# Substitutions in a minibinder against archaeal adenylate kinase

Target, an archaeal adenylate kinase: MKVIIGGIPGVGKTTVLDELVKEGFRVENYGDAMLKEAISRDYAKNRDELRKLPVEKQKEIQKVAADKLAQISDVIIDTHFSINTKGGYLPGLPVKVLEAINPDLFISIEADPLEIFERRKNDPRRNRDKDSLERIRAHLDANRSYGITYSAMTGSPFLVVMNENGKVKEASAKIISVIRPNDGGEQ

Starting minibinder: NQFDIILDVLKRVGDTKGYNQIKATKDWFEEQYGPDVDVDFVVTEDEDGDLVIVPAPLAELVEEFQ

The predicted pose of the binder on its target:
Amino acid sequence: MKVIIGGIPGVGKTTVLDELVKEGFRVENYGDAMLKEAISRDYAKNRDELRKLPVEKQKEIQKVAADKLAQISDVIIDTHFSINTKGGYLPGLPVKVLEAINPDLFISIEADPLEIFERRKNDPRRNRDKDSLERIRAHLDANRSYGITYSAMTGSPFLVVMNENGKVKEASAKIISVIRPNDGGEQ
Amino acid sequence: NQFDIILDVLKRVGDTKGYNQIKATKDWFEEQYGPDVDVDFVVTEDEDGDLVIVPAPLAELVEEFQ
């Protein structure tokens, strides 16, 4: 089963994914997969060199990374549904990448906008402490709308999973119950 | 144009709020960079250092937005 998981900054996506790894799931970050392919092909030594490659090589790396991830029988693909810019929210998944991965399920990890605001405010990195609650709500809305479109384009279902403060194990358990239906998910 | 595909889906499923938001984003980027902004996708970094893929004309915009 191939699952794509996304979520905007502050939803706790990394923490949920860490719990899934502890439960034995294979989690692959799409960006890391692209970097690994660029390095293995001697196109680039690091992220900076990857970004400076000719466009045709960058397109090759995007495709090859997607094809390799698509060959994994059971994988959770960590990526972005949307990209925040001052002009609005860009789609984070090109059509060609979606077609190559051919996922079985999309999951958007979300959280209450106020909880996201407080998490970002308390983040030691502090680069996002000026984000308004209104901008967080707008990004959550855009991210979900992008997820809906990716679901419709591929014909694969879309699930929202809430990651509430202190409830990361509940969020991970919800995901496990959907992707591993015979693994103790008695109801 | 991926924006057009996305907007068509959002219209068909009745997500009016999503449609309006993404339409405004599309209009802004086409005003800045022209109507063919999603021809080729390139790799850049977001504000968290994650590798992301964006239309080539917009890569510098993502890196500048901090």
């Amino acid at each position: 089963m191939k699952v794509i998981i996304g979520g905007i900054p502050g939803v706790g996506k990394t923490t949920v994914l860490d719990e899934l790894v502890k439960e034995g799931f294979r989690v692959e970050n799409y960006g890391d997969a692209m970097l690994k392919e660029a390095i293995s092909r001697d196109y680039a030594k690091n992220r900076d060199e990857l970004r400076k490659l000719p466009v045709e090589k960058q397109k090759e790396i995007q495709k090859v990374a997607a094809d390799k991830l698509a060959q994994i029988s059971d994988v959770i693909i960590d990526t972005h549904f949307s990209i925040n810019t001052k002009g609005g929210y860009l789609p984070g998944l090109p059509v060609k990448v979606l077609e190559a991965i051919n996922p079985d399920l999309f999951i958007s990890i979300e959280a209450d906008p106020l909880e996201i605001f407080e998490r970002r405010k308390n983040d030691p990195r502090r680069n996002r402490d000026k984000d308004s609650l209104e901008r967080i709500r707008a990004h959550l809305d855009a991210n979900r709308s992008y997820g809906i479109t990716y679901s419709a384009m591929t014909g694969s279902p879309f699930l929202v999973v809430m990651n509430e403060n202190g409830k990361v194990k509940e969020a991970s358990a919800k995901i496990i119950s959907v992707i591993r239906p015979n693994d103790g998910g008695e109801q | 144009n991926q924006f057009d595909i996305i907007l068509d889906v959002l219209k068909r499923v009745g997500d009016t709020k999503g449609y309006n938001q993404i339409k405004a984003t599309k209009d802004w980027f086409e005003e800045q960079y022209g109507p063919d902004v999603d021809v080729d996708f390139v790799v850049t970094e977001d504000e968290d250092g994650d590798l992301v893929i964006v239309p080539a004309p917009l890569a510098e915009l993502v890196e500048e937005f901090q």

All structures and binding effects described here are computed predictions, not laboratory measurements.

1. The mutant I6L/E45Q/E47L/D48Y is predicted to diminish binding, so the starting design remains the parent. In helix 1, L6 keeps target Y146 and T149 but loses P91. In strand 1, neutral Q45 gives up the salt bridge to target R47, a plausible cost. In the adjoining loop, Y48 meets target P9, while L47 makes no lasting contact.

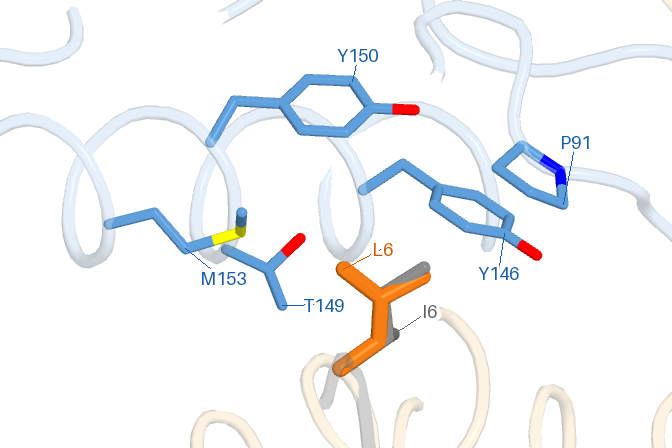
I6L near target P91, Y146 and T149, with the old side chain gray, the new one orange and target residues blue. Throughout, dashed lines are the polar contacts of just the one model drawn; only those that persist from model to model count as bonds in the text.

2. L10V/F41L/G49A/D50I is predicted to diminish binding and is discarded. The binder shifts, and hydrogen bonds disappear from strand 1 (F41 to target Q62) and strand 2 (G49 to target R47, D50 to target H80). Isoleucine cannot replace aspartate's polar interaction, and the shorter V10 in helix 1 no longer reaches target S145.

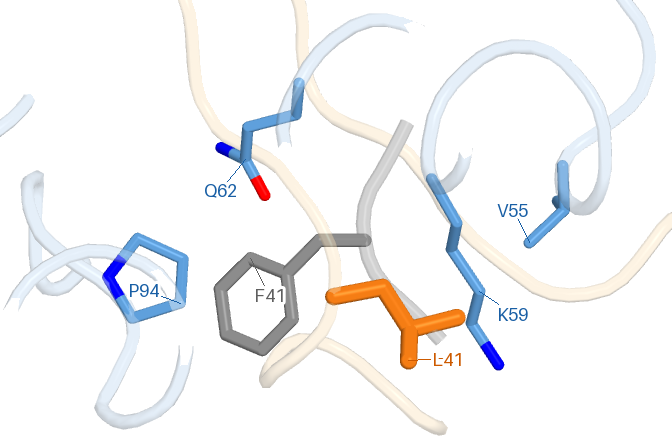
F41L with target V55, K59, Q62 and P94.

3. Combining Q21R, V52Y, L61F and F65Y is predicted to diminish binding, and the parent stands. No reliable bound arrangement emerges. In the parent, Q21 in helix 2 hydrogen-bonds to the target A138 backbone, V52 lies against target H80 and I83, and L61 and F65 in helix 3 border target T85 and K86. Every replacement is larger, so crowding is possible.

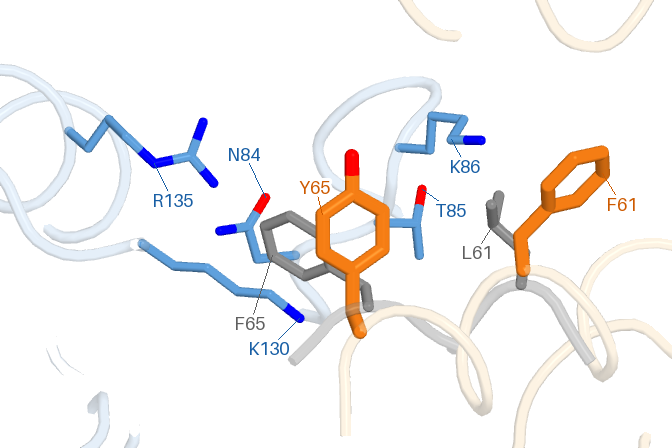
F65Y and L61F with target N84, T85 and K86.

4. V42Q/V62F is dropped, with binding predicted to diminish. In strand 1, V42 rests against target V55 and Q58, whereas polar Q42 only grazes nearby residues, which may weaken the packing. In helix 3, F62 finds no partner beyond target I83, which valine already reaches.

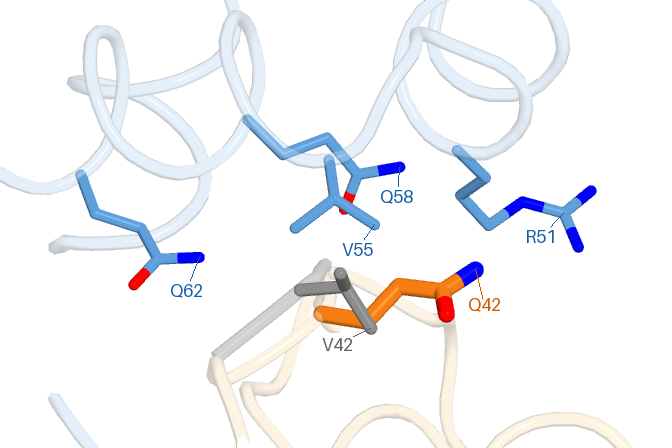
V42Q with target R51, V55, Q58 and Q62.

5. T25S/F29L/E45F/I53V leaves predicted binding essentially unchanged and is not adopted. In helix 2, S25 preserves the hydrogen bond to the target Y89 backbone, while L29 keeps target L90 but loses G87. V53 in strand 2 loses target Y30. F45 trades its salt bridge for packing against target R47 and R51, suggesting that the charge is replaceable.

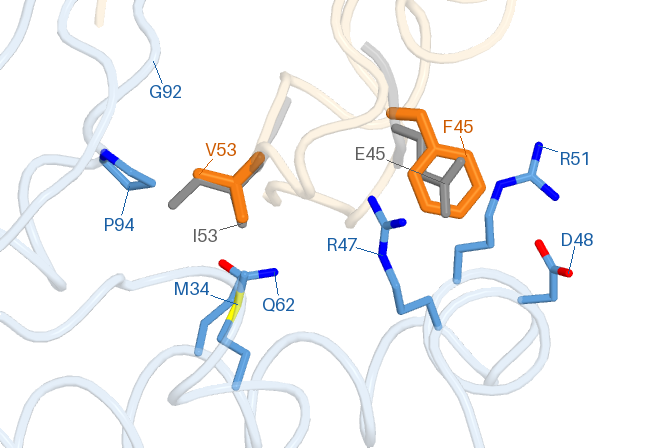
I53V and E45F with target M34, R47, R51, Q62 and P94.

6. With Q2R/F3M/D40N/F41Y, binding is predicted to diminish, and the parent is kept. At the start of helix 1, R2 abandons glutamine's contacts with target P91, L93, P94 and V95. Neutral N40, in a loop, reduces the salt bridge with target K59 to a hydrogen bond. M3 and Y41 retain their partners, making positions 2 and 40 the likelier causes.

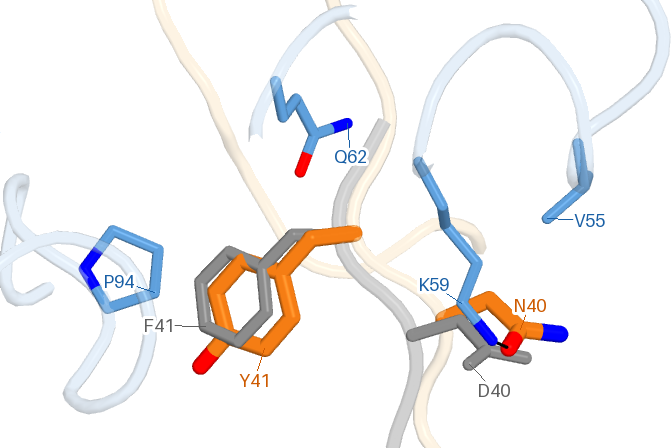
F41Y and D40N with target V55, K59, Q62 and P94.

7. I6N/F41M/D48L/I53Y has little effect on predicted binding and is set aside. N6 loses target P91 but hydrogen-bonds to T149, and L48 settles against target P9. These gains may offset M41 losing target Q62 and P94, and Y53 retaining only target Q62.

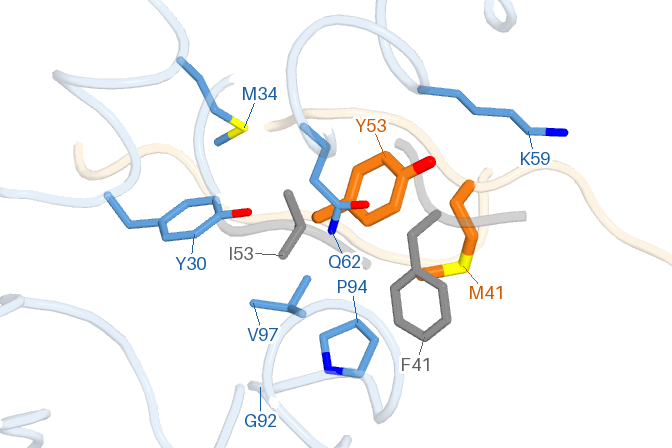
I53Y and F41M with target Y30, M34, Q62 and P94.

8. L10Q/K17R/D48G/L51N is predicted to diminish binding and is not retained. Its placement on the target is uncertain. Polar groups replace leucines that contact target S145 and T149 (L10) and G31 and R47 (L51, strand 2), possibly removing useful nonpolar surface. The substitutions at K17, which pairs with target D141, and at loop residue D48 cannot be judged separately.

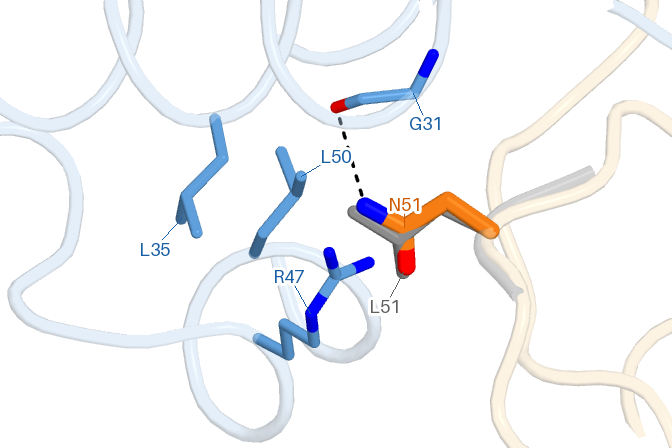
L51N with target G31, L35, R47 and L50.

9. Q2E/V43I is predicted to boost binding and becomes the parent. In strand 1, I43 keeps valine's contacts with target M34 and L50 and its backbone hydrogen bond to Q58, and adds packing against target Q58 and Q62. The extra methylene plausibly fills spare room. E2 stays beside target P94 and V95, now bonding to the backbone of V95 instead of L93, and may also contribute.

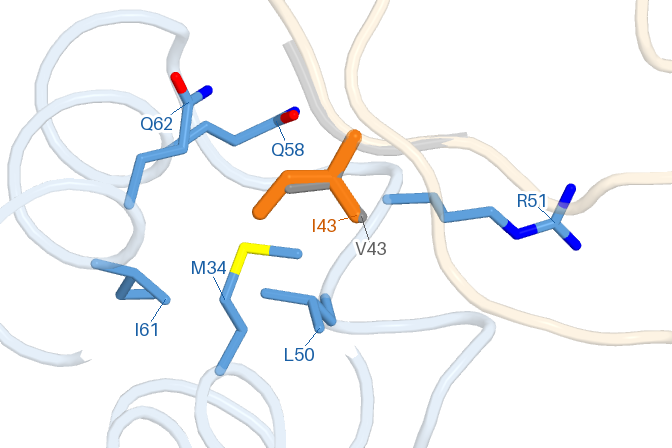
V43I with target M34, L50, Q58, I61 and Q62.

10. The mutant T25S/E31A/D36N/F41Y is predicted to boost binding and is carried forward. S25 keeps the hydroxyl and the hydrogen bond to target Y89, while nearby F29 gains contact with target G87, G88 and L90, perhaps through a closer fit. Y41 preserves phenylalanine's interactions with target Q62 and P94. Neither A31 (helix 2) nor N36 (a loop) engages the target, though both remove negative charge.

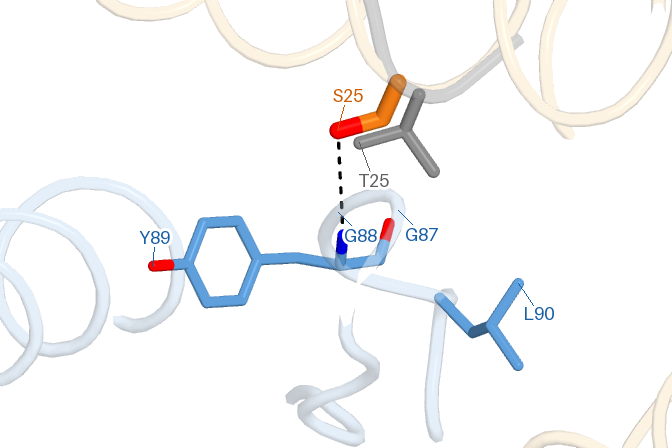
T25S with target G87, G88, Y89 and L90.

11. I5Y/L51R/I53Y/F65Y is predicted to diminish binding sharply and is discarded. The complex cannot be modelled with confidence. R51 would put positive charge where leucine lies against target R47, and Y5 would add bulk against target M153. Y53 is a less likely sole cause, being tolerated in mutant 7, and the part played by Y65 is unknown.

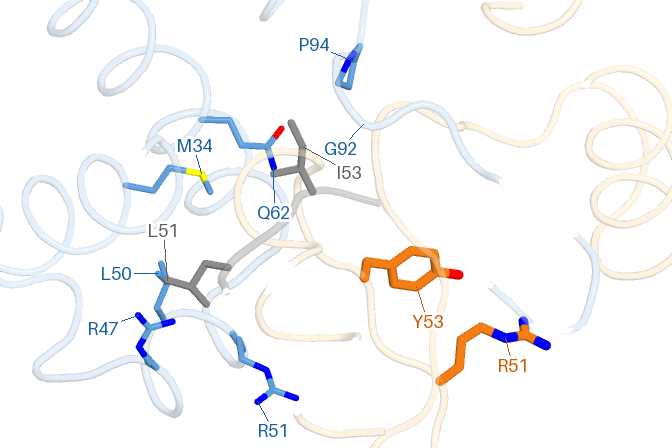
I53Y and L51R laid onto the parent's pose, with target M34, R47, L50 and Q62.

12. For V13F/Q66Y, the prediction is diminished binding, so the parent stays. F13 in helix 1 turns a glancing contact with target I148 and A152 into real packing, while terminal Y66 still only brushes target K130. Elsewhere, binder Q21 and D46 lose hydrogen bonds to target A142 and H80, which may outweigh the gain.

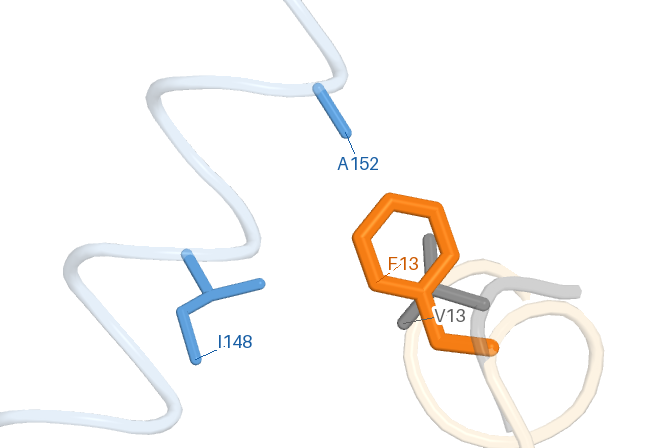
V13F with target I148 and A152.

13. I6A/S25M/W28F/F65L is predicted to diminish binding and is rejected. The small A6 falls short of target P91, and M25 lacks the hydrogen bond to target Y89. F28 in helix 2 loses target K86, and L65 loses target K130. These losses may be cumulative.

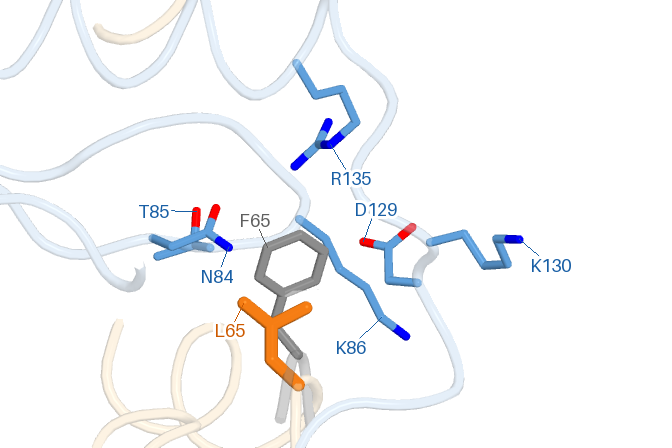
F65L with target N84, T85, K86 and K130.

14. Predicted binding holds roughly steady with D15S/F65L, and the parent is unchanged. Loop residue S15 loses aspartate's hydrogen bond to target S145, and L65 keeps target N84 and T85 but releases K86 and K130. The lost interactions appear dispensable here.

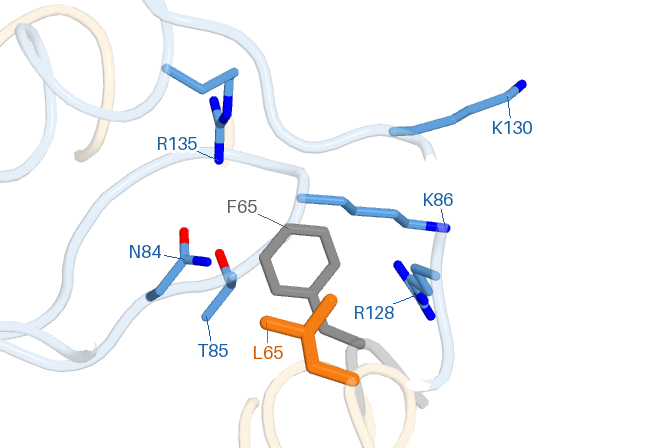
F65L with target N84, T85, K86, R128 and K130.

15. N20D/Q32H/I53A/P57L is predicted to boost binding, making it the new parent. Only position 53 contacts the target, and alanine keeps Q62 and P94 while giving up Y30 and M34, so the contacts do not explain the gain. D20 and H32 in helix 2 and L57 in helix 3 could act indirectly. Replacing proline, for example, can stabilize a helix.

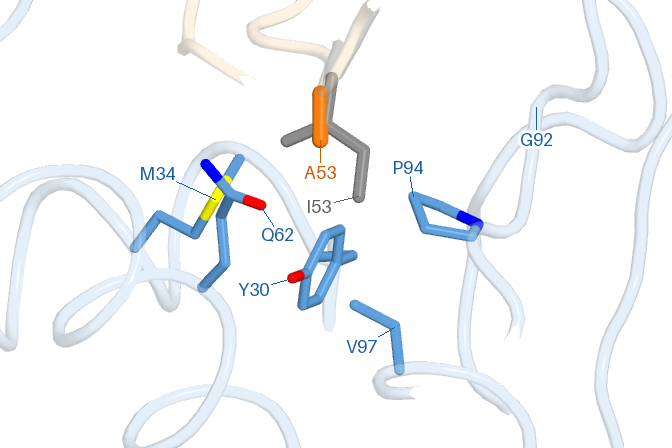
I53A with target Y30, M34, Q62 and P94.

16. S25T/F29L/V37L/F65Y makes no appreciable difference to predicted binding and is not kept. Y65 adds target N84 and K130 as partners and hydrogen-bonds to target R135, but L29 loses target G87 and G88, so the effects may cancel. T25 maintains the bond to target Y89, and loop residue L37 stays clear of the interface.

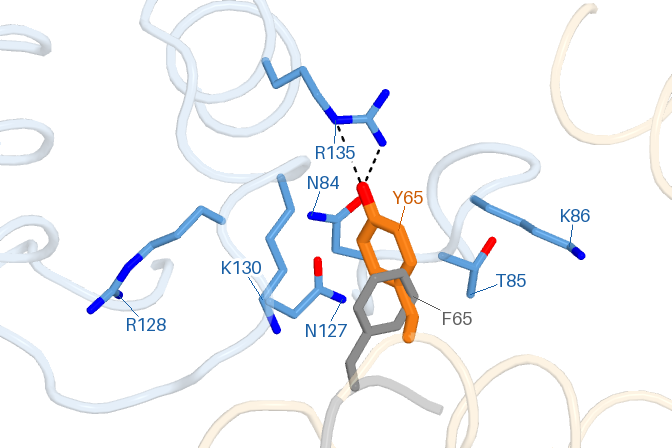
F65Y with target N84, T85, K86, K130 and R135.

17. A large drop in binding is predicted for V13T/L51V, and the parent is retained. V51 still touches target G31 and R47, and T13, like valine, is peripheral near target A152. Binder V42 and V54 lose target Q58 and L90. The shorter side chain at 51 may fit less snugly, but the contacts do not account for so large an effect.

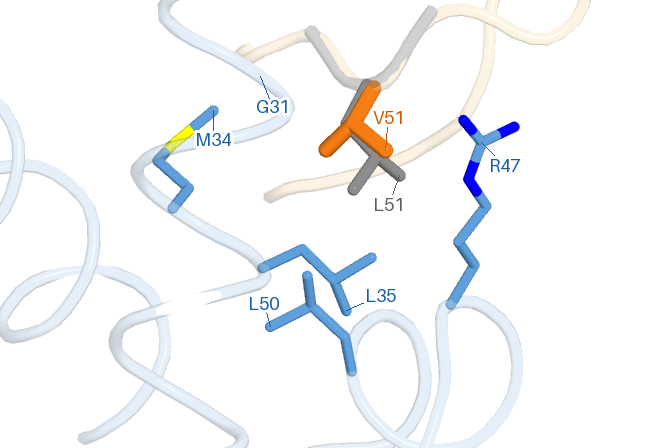
L51V with target G31, M34, L35, R47 and L50.

The best design is mutant 15, which also carries the substitutions of mutants 9 and 10. Its interface is confidently modelled, and it is predicted to bind far better than the starting design.

Final sequence: NEFDIILDVLKRVGDTKGYDQIKASKDWFEAHYGPNVDVDYVITEDEDGDLVAVPALLAELVEEFQ

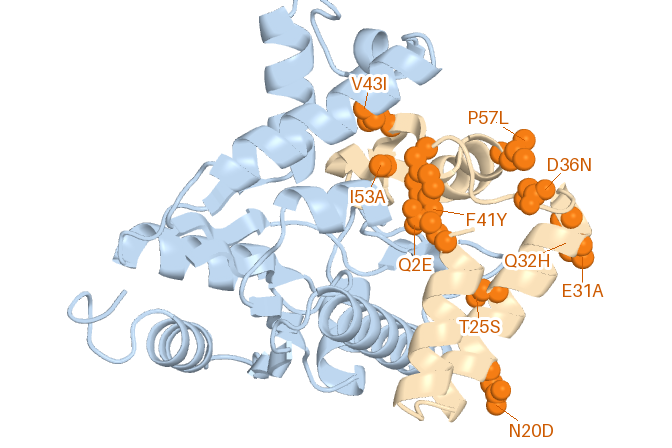
The final complex, with the target pale blue, the binder pale orange and side chains that differ from the start as orange spheres.

The predictions favor binder strands with backbone hydrogen bonds to target Q62, Q58 and R47, supported by an aromatic residue at 41, valine at 42, isoleucine at 43 against target M34 and L50, and leucine at 51. Alanine suffices at 53. In the binder's helices, they favor glutamate at 2 near target V95, isoleucine at 6 against target P91 and Y146, and a small hydroxyl residue at 25 bonding to target Y89. Acidic binder residues at 40, 45, 47, 48 and 63 complement target K59, R47, R51 and R126, although 45 and 48 also tolerate hydrophobic residues.

Since every mutant combines substitutions, individual assignments remain tentative. The predictions chiefly caution against replacing L51, as every mutant that does so fares worse, and also against arginine at 2, glutamine at 42, methionine at 25 and added bulk at 13 or 52.